The target is a ketosteroid isomerase-like protein from Bacteroidota.

Target sequence: MKKIALSVLVLYISLSGFAQNFTKDENAIKQLIEDYKVSINKADTILGVKVWADIPEVSFIHPRGHEKGWNGVKDNFYGMFRERFKTRDLKSSNETINVYNNVAWVEFYWVYDATFADGTAMQSKGRETQILKKINNNWRIVHVHYSGMPKTGEKEGF

Starting minibinder sequence: EEFDFEVDLDDEEDEEFANYLARILQDDDASDDAKEDAFEELFNFALFDKNDEAFDIAPELYRRFARR

Backbone model:
Amino acid sequence: MKKIALSVLVLYISLSGFAQNFTKDENAIKQLIEDYKVSINKADTILGVKVWADIPEVSFIHPRGHEKGWNGVKDNFYGMFRERFKTRDLKSSNETINVYNNVAWVEFYWVYDATFADGTAMQSKGRETQILKKINNNWRIVHVHYSGMPKTGEKEGF
Amino acid sequence: EEFDFEVDLDDEEDEEFANYLARILQDDDASDDAKEDAFEELFNFALFDKNDEAFDIAPELYRRFARR
């Protein structure tokens, strides 16, 4: 009776602790995604340093190339946003977050509205997968791969 | 047959590539799918090319050929 009751209690505490830790990690990752979008919208590499991991494995695949390391992302992705758009407005939707230990992957759809220096407005849409790692108790982006919306089938990417 | 959107770039291979796509965009016989593919490819080239010269075409390209 005491041994059985203690084992049930330990199991219950462990399950409750696991569920709470997952929710805490999910909330931290939701905030990281918001900070990522703000960093793009402001072309803010100081915020980008806090969003991206500083490890050699960092990589970013986009339709025209593959950036490697934070310096590649900083110079070639954030630099592009800073230099090429007068206004920037990146939004996301349908975010899914999957956490396993100190690794997570995120999937979402995005809409990017911007203006060029001459005032021309543009919109682009796509889909994105991010791989995240918990480093020194902080979630950081280690990989991004995005593509446009599908041209056939489910045009919203579902 | 007149093409009123032509791309002039210092790099000959880039210029040839860009104008190949631009001609598809201006070809009345090209399918909508072919034009959409050509626009996406040319716009991504202009937008993400590390040479700023290619970017110069992006606003007009978008105004002229972007699908609503």

All structures and outcomes described here are computed predictions, and none has been tested experimentally.

## Candidate 1: Tyr62Leu

The predicted change in binding for Tyr62Leu is a large decrease. In the binder's third helix, Tyr62 lies against target Met122 and hydrogen-bonds to the backbone of target Gln123. With leucine, no reliable binding pose emerges. Leucine is hydrophobic but lacks the ring and hydroxyl, so either may matter. The starting design remains the running best.

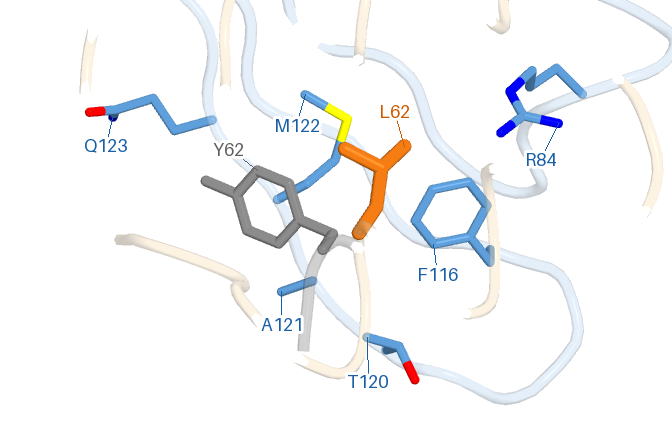
Tyr62Leu near target Met122 and Gln123, with the old side chain gray, the new one orange and target residues blue. Here and below, any dashes link polar atoms that lie close in one sampled model; the text follows the consensus of the predictions, so the two can differ.

## Candidate 2: Phe45Thr/Tyr62Lys

Applied to the running best, Phe45Thr/Tyr62Lys is predicted to disfavor binding strongly. The binder gives up two rings, one in helix 2 against target Arg64 and one against target Met122, and its placement becomes uncertain. Lost packing is a plausible cause, though the two effects cannot be separated. Both mutations are dropped.

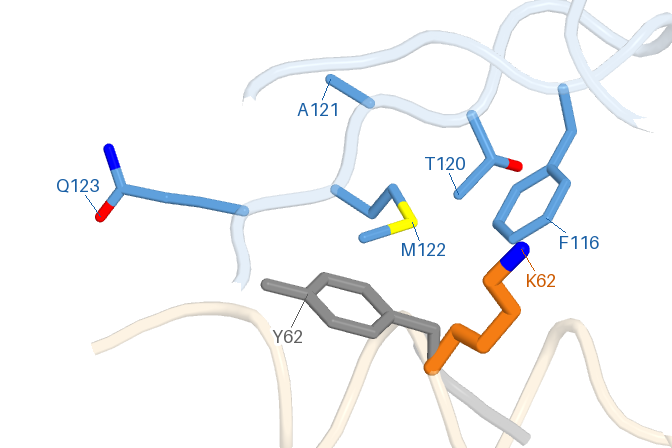
Tyr62Lys laid onto the earlier pose, near target Met122 and Gln123.

## Candidate 3: Phe48Tyr

Phe48Tyr makes predicted binding scarcely different. In helix 2, binder Phe48 nestles against target His62, Arg64 and Met80. Tyrosine preserves these contacts, reaches target Pro63 and Tyr146, and hydrogen-bonds to the latter. The new bond may only repay the cost of removing water from the hydroxyl. Phenylalanine stays.

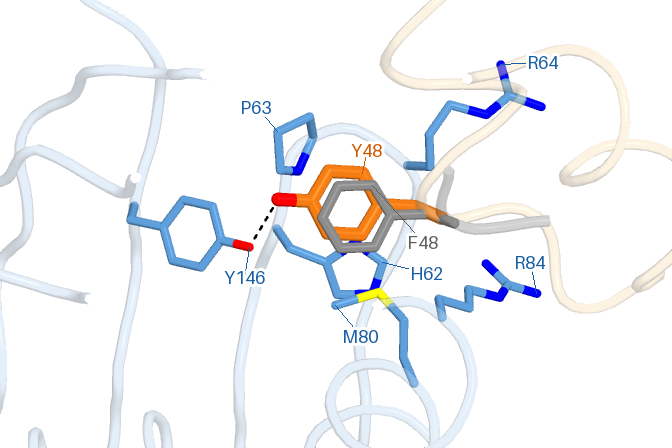
Phe48Tyr among target His62, Pro63, Arg64, Met80 and Tyr146.

## Candidate 4: Phe48Gln/Asp52Thr

For Phe48Gln/Asp52Thr, the predicted outcome is a large loss of affinity. Glutamine replaces the binder's well-packed ring with a flexible amide, while threonine removes the loop charge that pairs with target Arg84. No dependable pose results. Either loss could be responsible, and the pair is discarded.

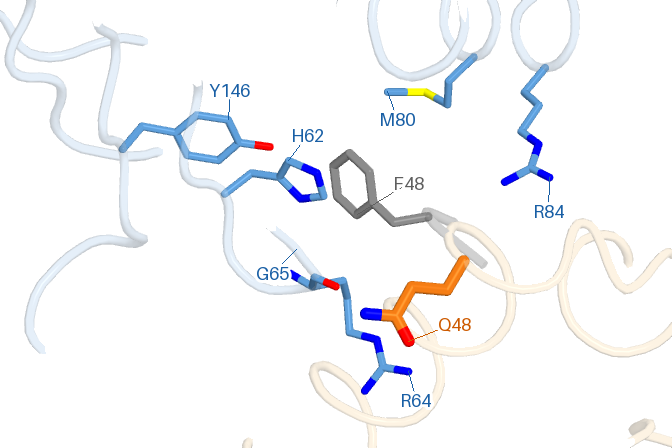
Phe48Gln laid onto the earlier pose, near target His62, Arg64 and Met80.

## Candidate 5: Asp37Tyr

In a word, the prediction for Asp37Tyr is neutral. Binder Asp37, in helix 2, forms a salt bridge with target Lys151, which tyrosine only grazes. Binder Glu36 and Glu40 now pack against that lysine, perhaps compensating, while binder Phe48 loses contact with target His62. Aspartate is retained.

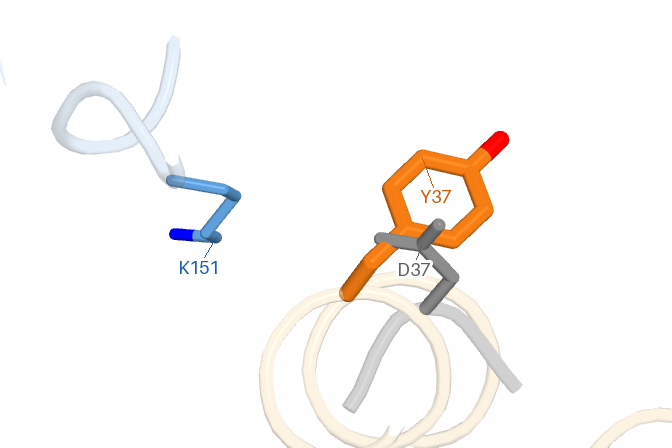
Asp37Tyr beside target Lys151.

## Candidate 6: Tyr20Arg

Tyr20Arg is expected to leave the binder about as potent at binding as the running best. Neither side chain at this helix 1 position touches the target consistently, which probably explains why a new charge is tolerated. The mutation is not adopted.

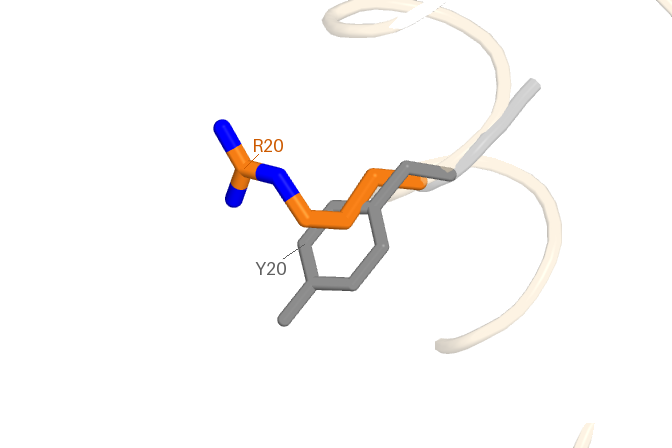
Tyr20Arg, with no target residue close enough to draw.

## Candidate 7: Leu47Tyr

The computed effect of Leu47Tyr is a large decrease in binding. Binder Leu47, in helix 2, rests against target Phe85 and hydrogen-bonds through its backbone to target Arg84. Tyrosine keeps both interactions and adds target Met80, while binder Phe48 gains target Pro63. These contacts do not explain the loss, although a larger, polar-tipped side chain may suit this hydrophobic spot poorly. Leucine stays.

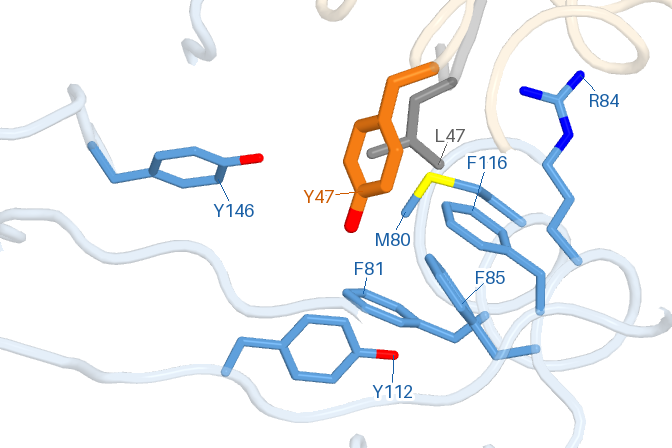
Leu47Tyr among target Met80, Phe81, Arg84 and Phe85.

## Candidate 8: Lys50His

Introduced into the running best, Lys50His disfavors binding in the model. Both side chains at this loop position contact target Asn76. The difference appears next door, where binder Asp49 trades its backbone hydrogen bond to target Arg84 for a salt bridge with target Arg64. This suggests a less favorable loop arrangement, and the mutation is set aside.

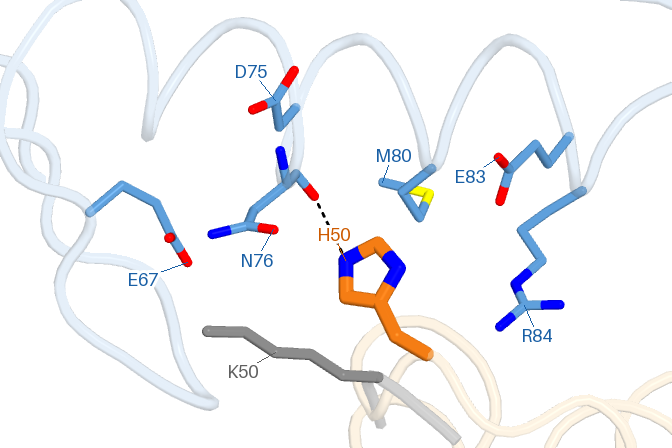
Lys50His near target Asn76, Met80 and Arg84.

## Candidate 9: Ala58Glu

Ala58Glu makes predicted binding much weaker. The methyl group of binder Ala58, in helix 3, sits against target Phe116, and with glutamate the complex has no convincing pose. A longer, charged side chain probably fits badly against this nonpolar ring, so alanine is kept.

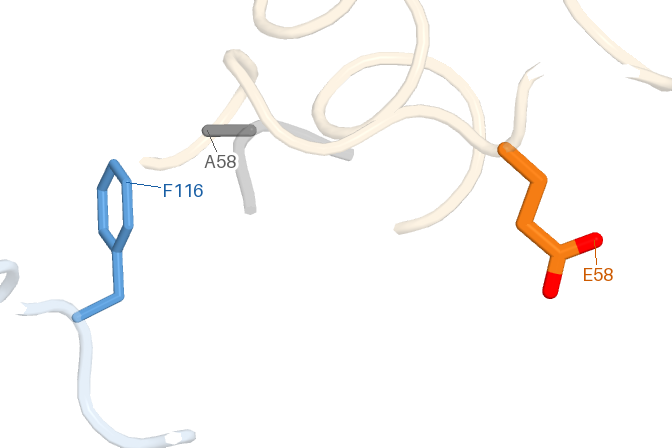
Ala58Glu laid onto the earlier pose, beside target Phe116.

## Candidate 10: Phe43Asp

For Phe43Asp, the modelled outcome is a large loss of affinity. From helix 2, binder Phe43 covers target Phe116 and Met122. With aspartate, the binder cannot be placed reliably. The likely reason is that a short carboxylate supplies little hydrophobic surface and is costly to bury. The mutation is rejected.

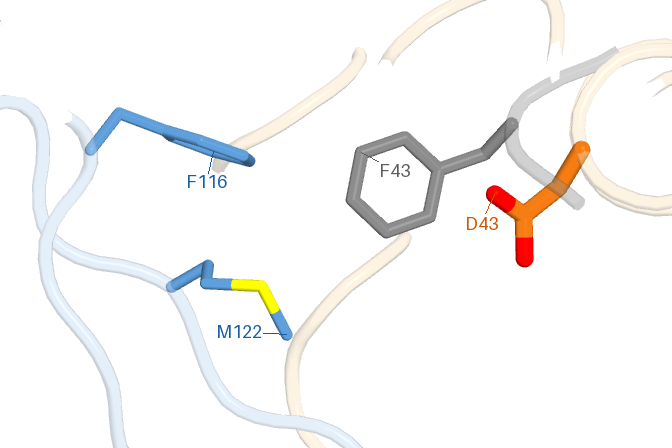
Phe43Asp laid onto the earlier pose, near target Phe116 and Met122.

## Candidate 11: Phe55Met

Summed up in a word, Phe55Met is predicted to be neutral. Binder Phe55, in helix 3, touches target Arg84 and Phe116, whereas methionine keeps only the arginine contact. Binder Asp52 also loses its salt bridge to that arginine. Gains elsewhere, including a salt bridge from binder Asp49 to target Arg64, may offset these losses. The running best is unchanged.

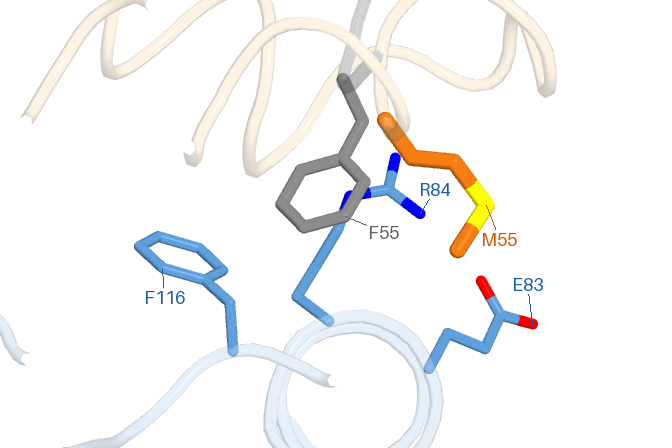
Phe55Met near target Glu83, Arg84 and Phe116.

## Candidate 12: Asn51Met/Arg63Leu

Asn51Met/Arg63Leu is expected to render the binder far less potent at binding. The binder's loop residue Asn51 only brushes target Arg84, but its helix 3 residue Arg63 forms a salt bridge with target Asp118 and a hydrogen bond with target Thr120. Leucine can make neither, and no trustworthy pose emerges. Losing the arginine is the likelier cause, although the pair does not isolate it. Neither mutation is kept.

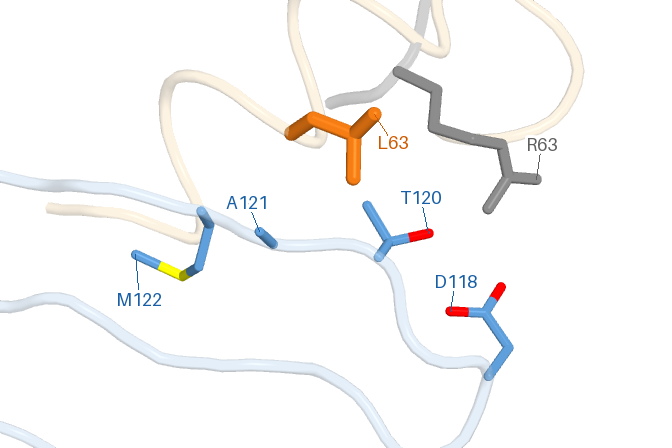
Arg63Leu laid onto the earlier pose, near target Asp118 and Thr120.

## Candidate 13: Asn51Gly

The predicted change in binding for Asn51Gly is essentially none. Like asparagine, glycine makes only glancing contact with target Arg84, suggesting that this loop side chain contributes little. The running best keeps asparagine.

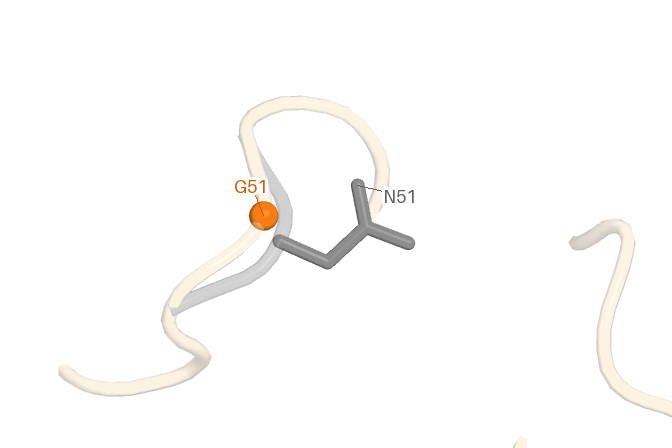
Asn51Gly, with no target residue near enough to show.

## Candidate 14: Phe3Leu

Applied to the running best, Phe3Leu is computed to be binding-neutral. The position lies in a loop near the binder's amino terminus, where neither residue steadily meets the target. The ring appears dispensable for binding, but the mutation is not carried forward.

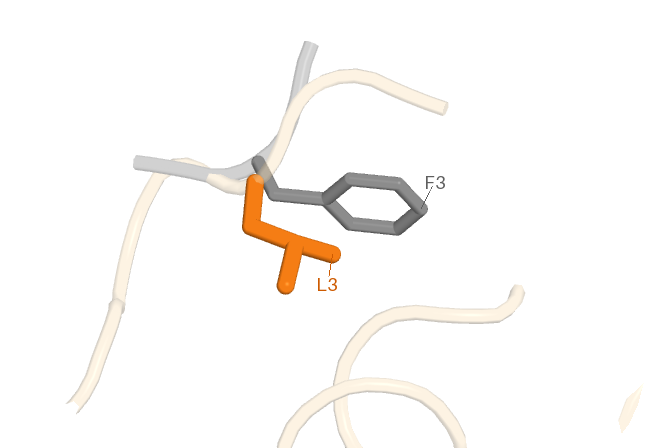
Phe3Leu, with no target residue within drawing range.

## Candidate 15: Phe55Tyr

Phe55Tyr leaves modelled binding about the same. Tyrosine retains the packing against target Arg84 and Phe116 and adds a hydrogen bond to that arginine's backbone, while binder Glu36 gains contact with target Lys151. As at binder position 48, an extra hydrogen bond brings no clear benefit. The starting design is still the running best.

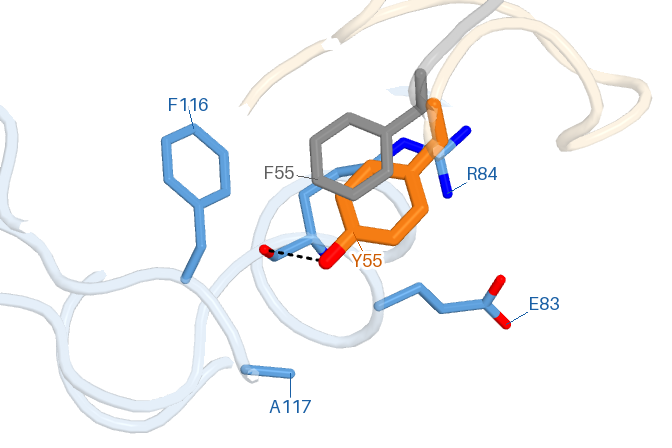
Phe55Tyr near target Arg84 and Phe116.

## Candidate 16: Asp14Asn/Phe55Tyr

For Asp14Asn/Phe55Tyr, the predicted outcome is a gain of affinity. Binder loop position 14 has no lasting target contact before or after. Binder Tyr55 here leans only on target Arg84, and binder Glu40 gains a hydrogen bond to the backbone of target Gly148.

Because Phe55Tyr alone is neutral, the gain seems to require Asp14Asn, either by itself or in combination. Removing a charge from an acidic stretch of the binder could ease internal repulsion, but the contacts do not establish this. The double mutant becomes the running best.

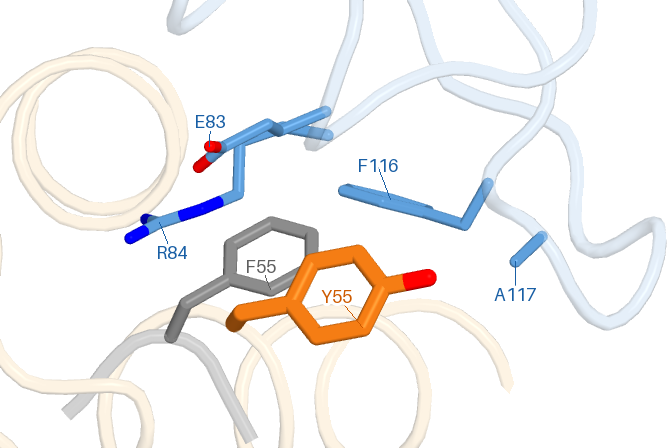
Phe55Tyr near target Glu83, Arg84, Phe116 and Ala117.

## Candidate 17: Tyr55Phe/Tyr62Leu

Put briefly, the prediction for Tyr55Phe/Tyr62Leu is much worse. In the running best, binder Tyr55 contacts target Arg84, and binder Tyr62 spans target Phe116 and Met122. The mutant has no well-defined pose. Since Tyr62Leu alone is damaging in the starting design, it is the main suspect. Tyr62 lacks its earlier hydrogen bond here, which points toward ring packing as its main contribution. Both tyrosines stay.

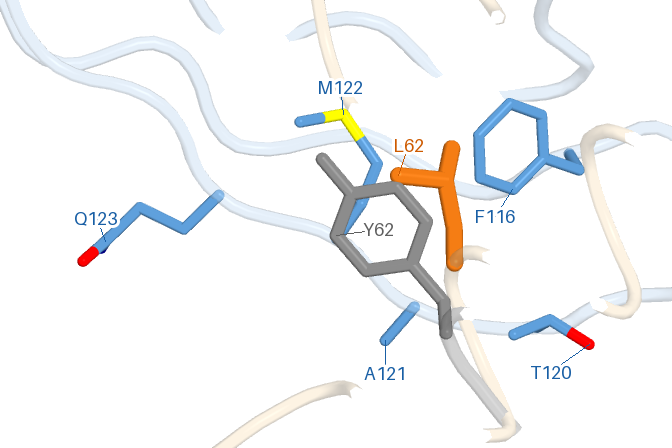
Tyr62Leu laid onto the earlier pose, near target Phe116 and Met122.

## Candidate 18: Phe17Pro

Phe17Pro is expected to render the binder more potent at binding than the running best. Binder Phe17, in helix 1, just skims target Arg64, and proline makes no steady contact. Elsewhere, binder Lys50 gains a hydrogen bond to target Asn76 and packing against target Met80, and binder Tyr55 hydrogen-bonds to the backbone of target Arg84. Binder Glu40 and Phe43 lose packing against target Gly148 and Trp110, respectively.

Proline restricts the backbone and may alter how the binder settles, so the benefit is presumably indirect. The mutation is carried forward.

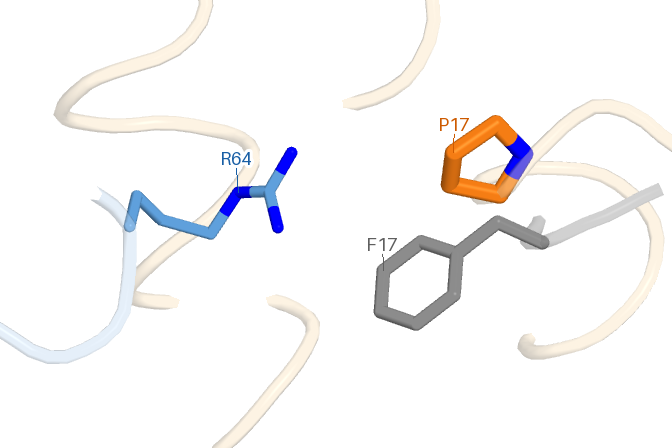
Phe17Pro near target Arg64.

## What the target wants

The best design overall carries Asp14Asn/Phe17Pro/Phe55Tyr and is predicted to bind better than the start, with a confidently modelled interface.

Final sequence: EEFDFEVDLDDEENEEPANYLARILQDDDASDDAKEDAFEELFNFALFDKNDEAYDIAPELYRRFARR

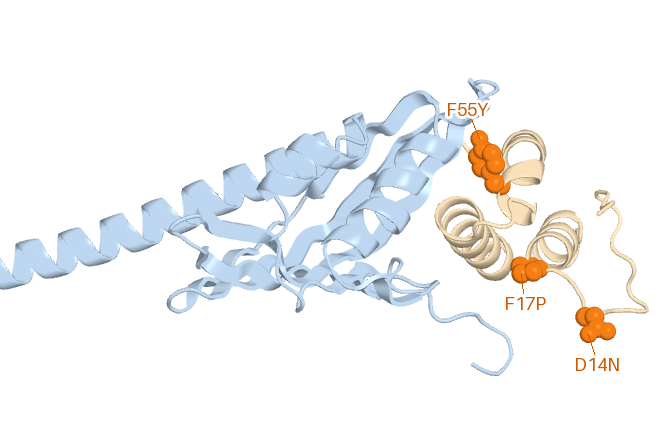
The final complex, with the target pale blue, the binder pale orange and side chains that differ from the start as orange spheres.

The predictions favor a hydrophobic face on binder helices 2 and 3. In the final complex, binder Phe43 meets target Phe85, Tyr112 and Met122, while binder Leu47 meets target Met80 and Phe81. Binder position 48, beside target His62 and Arg64, accepts phenylalanine or tyrosine. Target Phe116 is covered by the binder's small Ala58 and aromatic Tyr62, whereas binder position 55 tolerates phenylalanine, tyrosine or methionine.

Around this face, the predictions support keeping binder Lys50 near target Asn76. They also support the salt bridges from binder Asp52 to target Arg84 and from binder Arg63 to target Asp118, though only through paired mutations.

The changes to avoid in the binder are negative charge at positions 43 and 58, tyrosine at 47, histidine at 50 and loss of the ring at 62. Added hydroxyls alone bring no predicted gain. Both improvements preserve the hydrophobic face and include a mutation away from it, at binder position 14 or 17.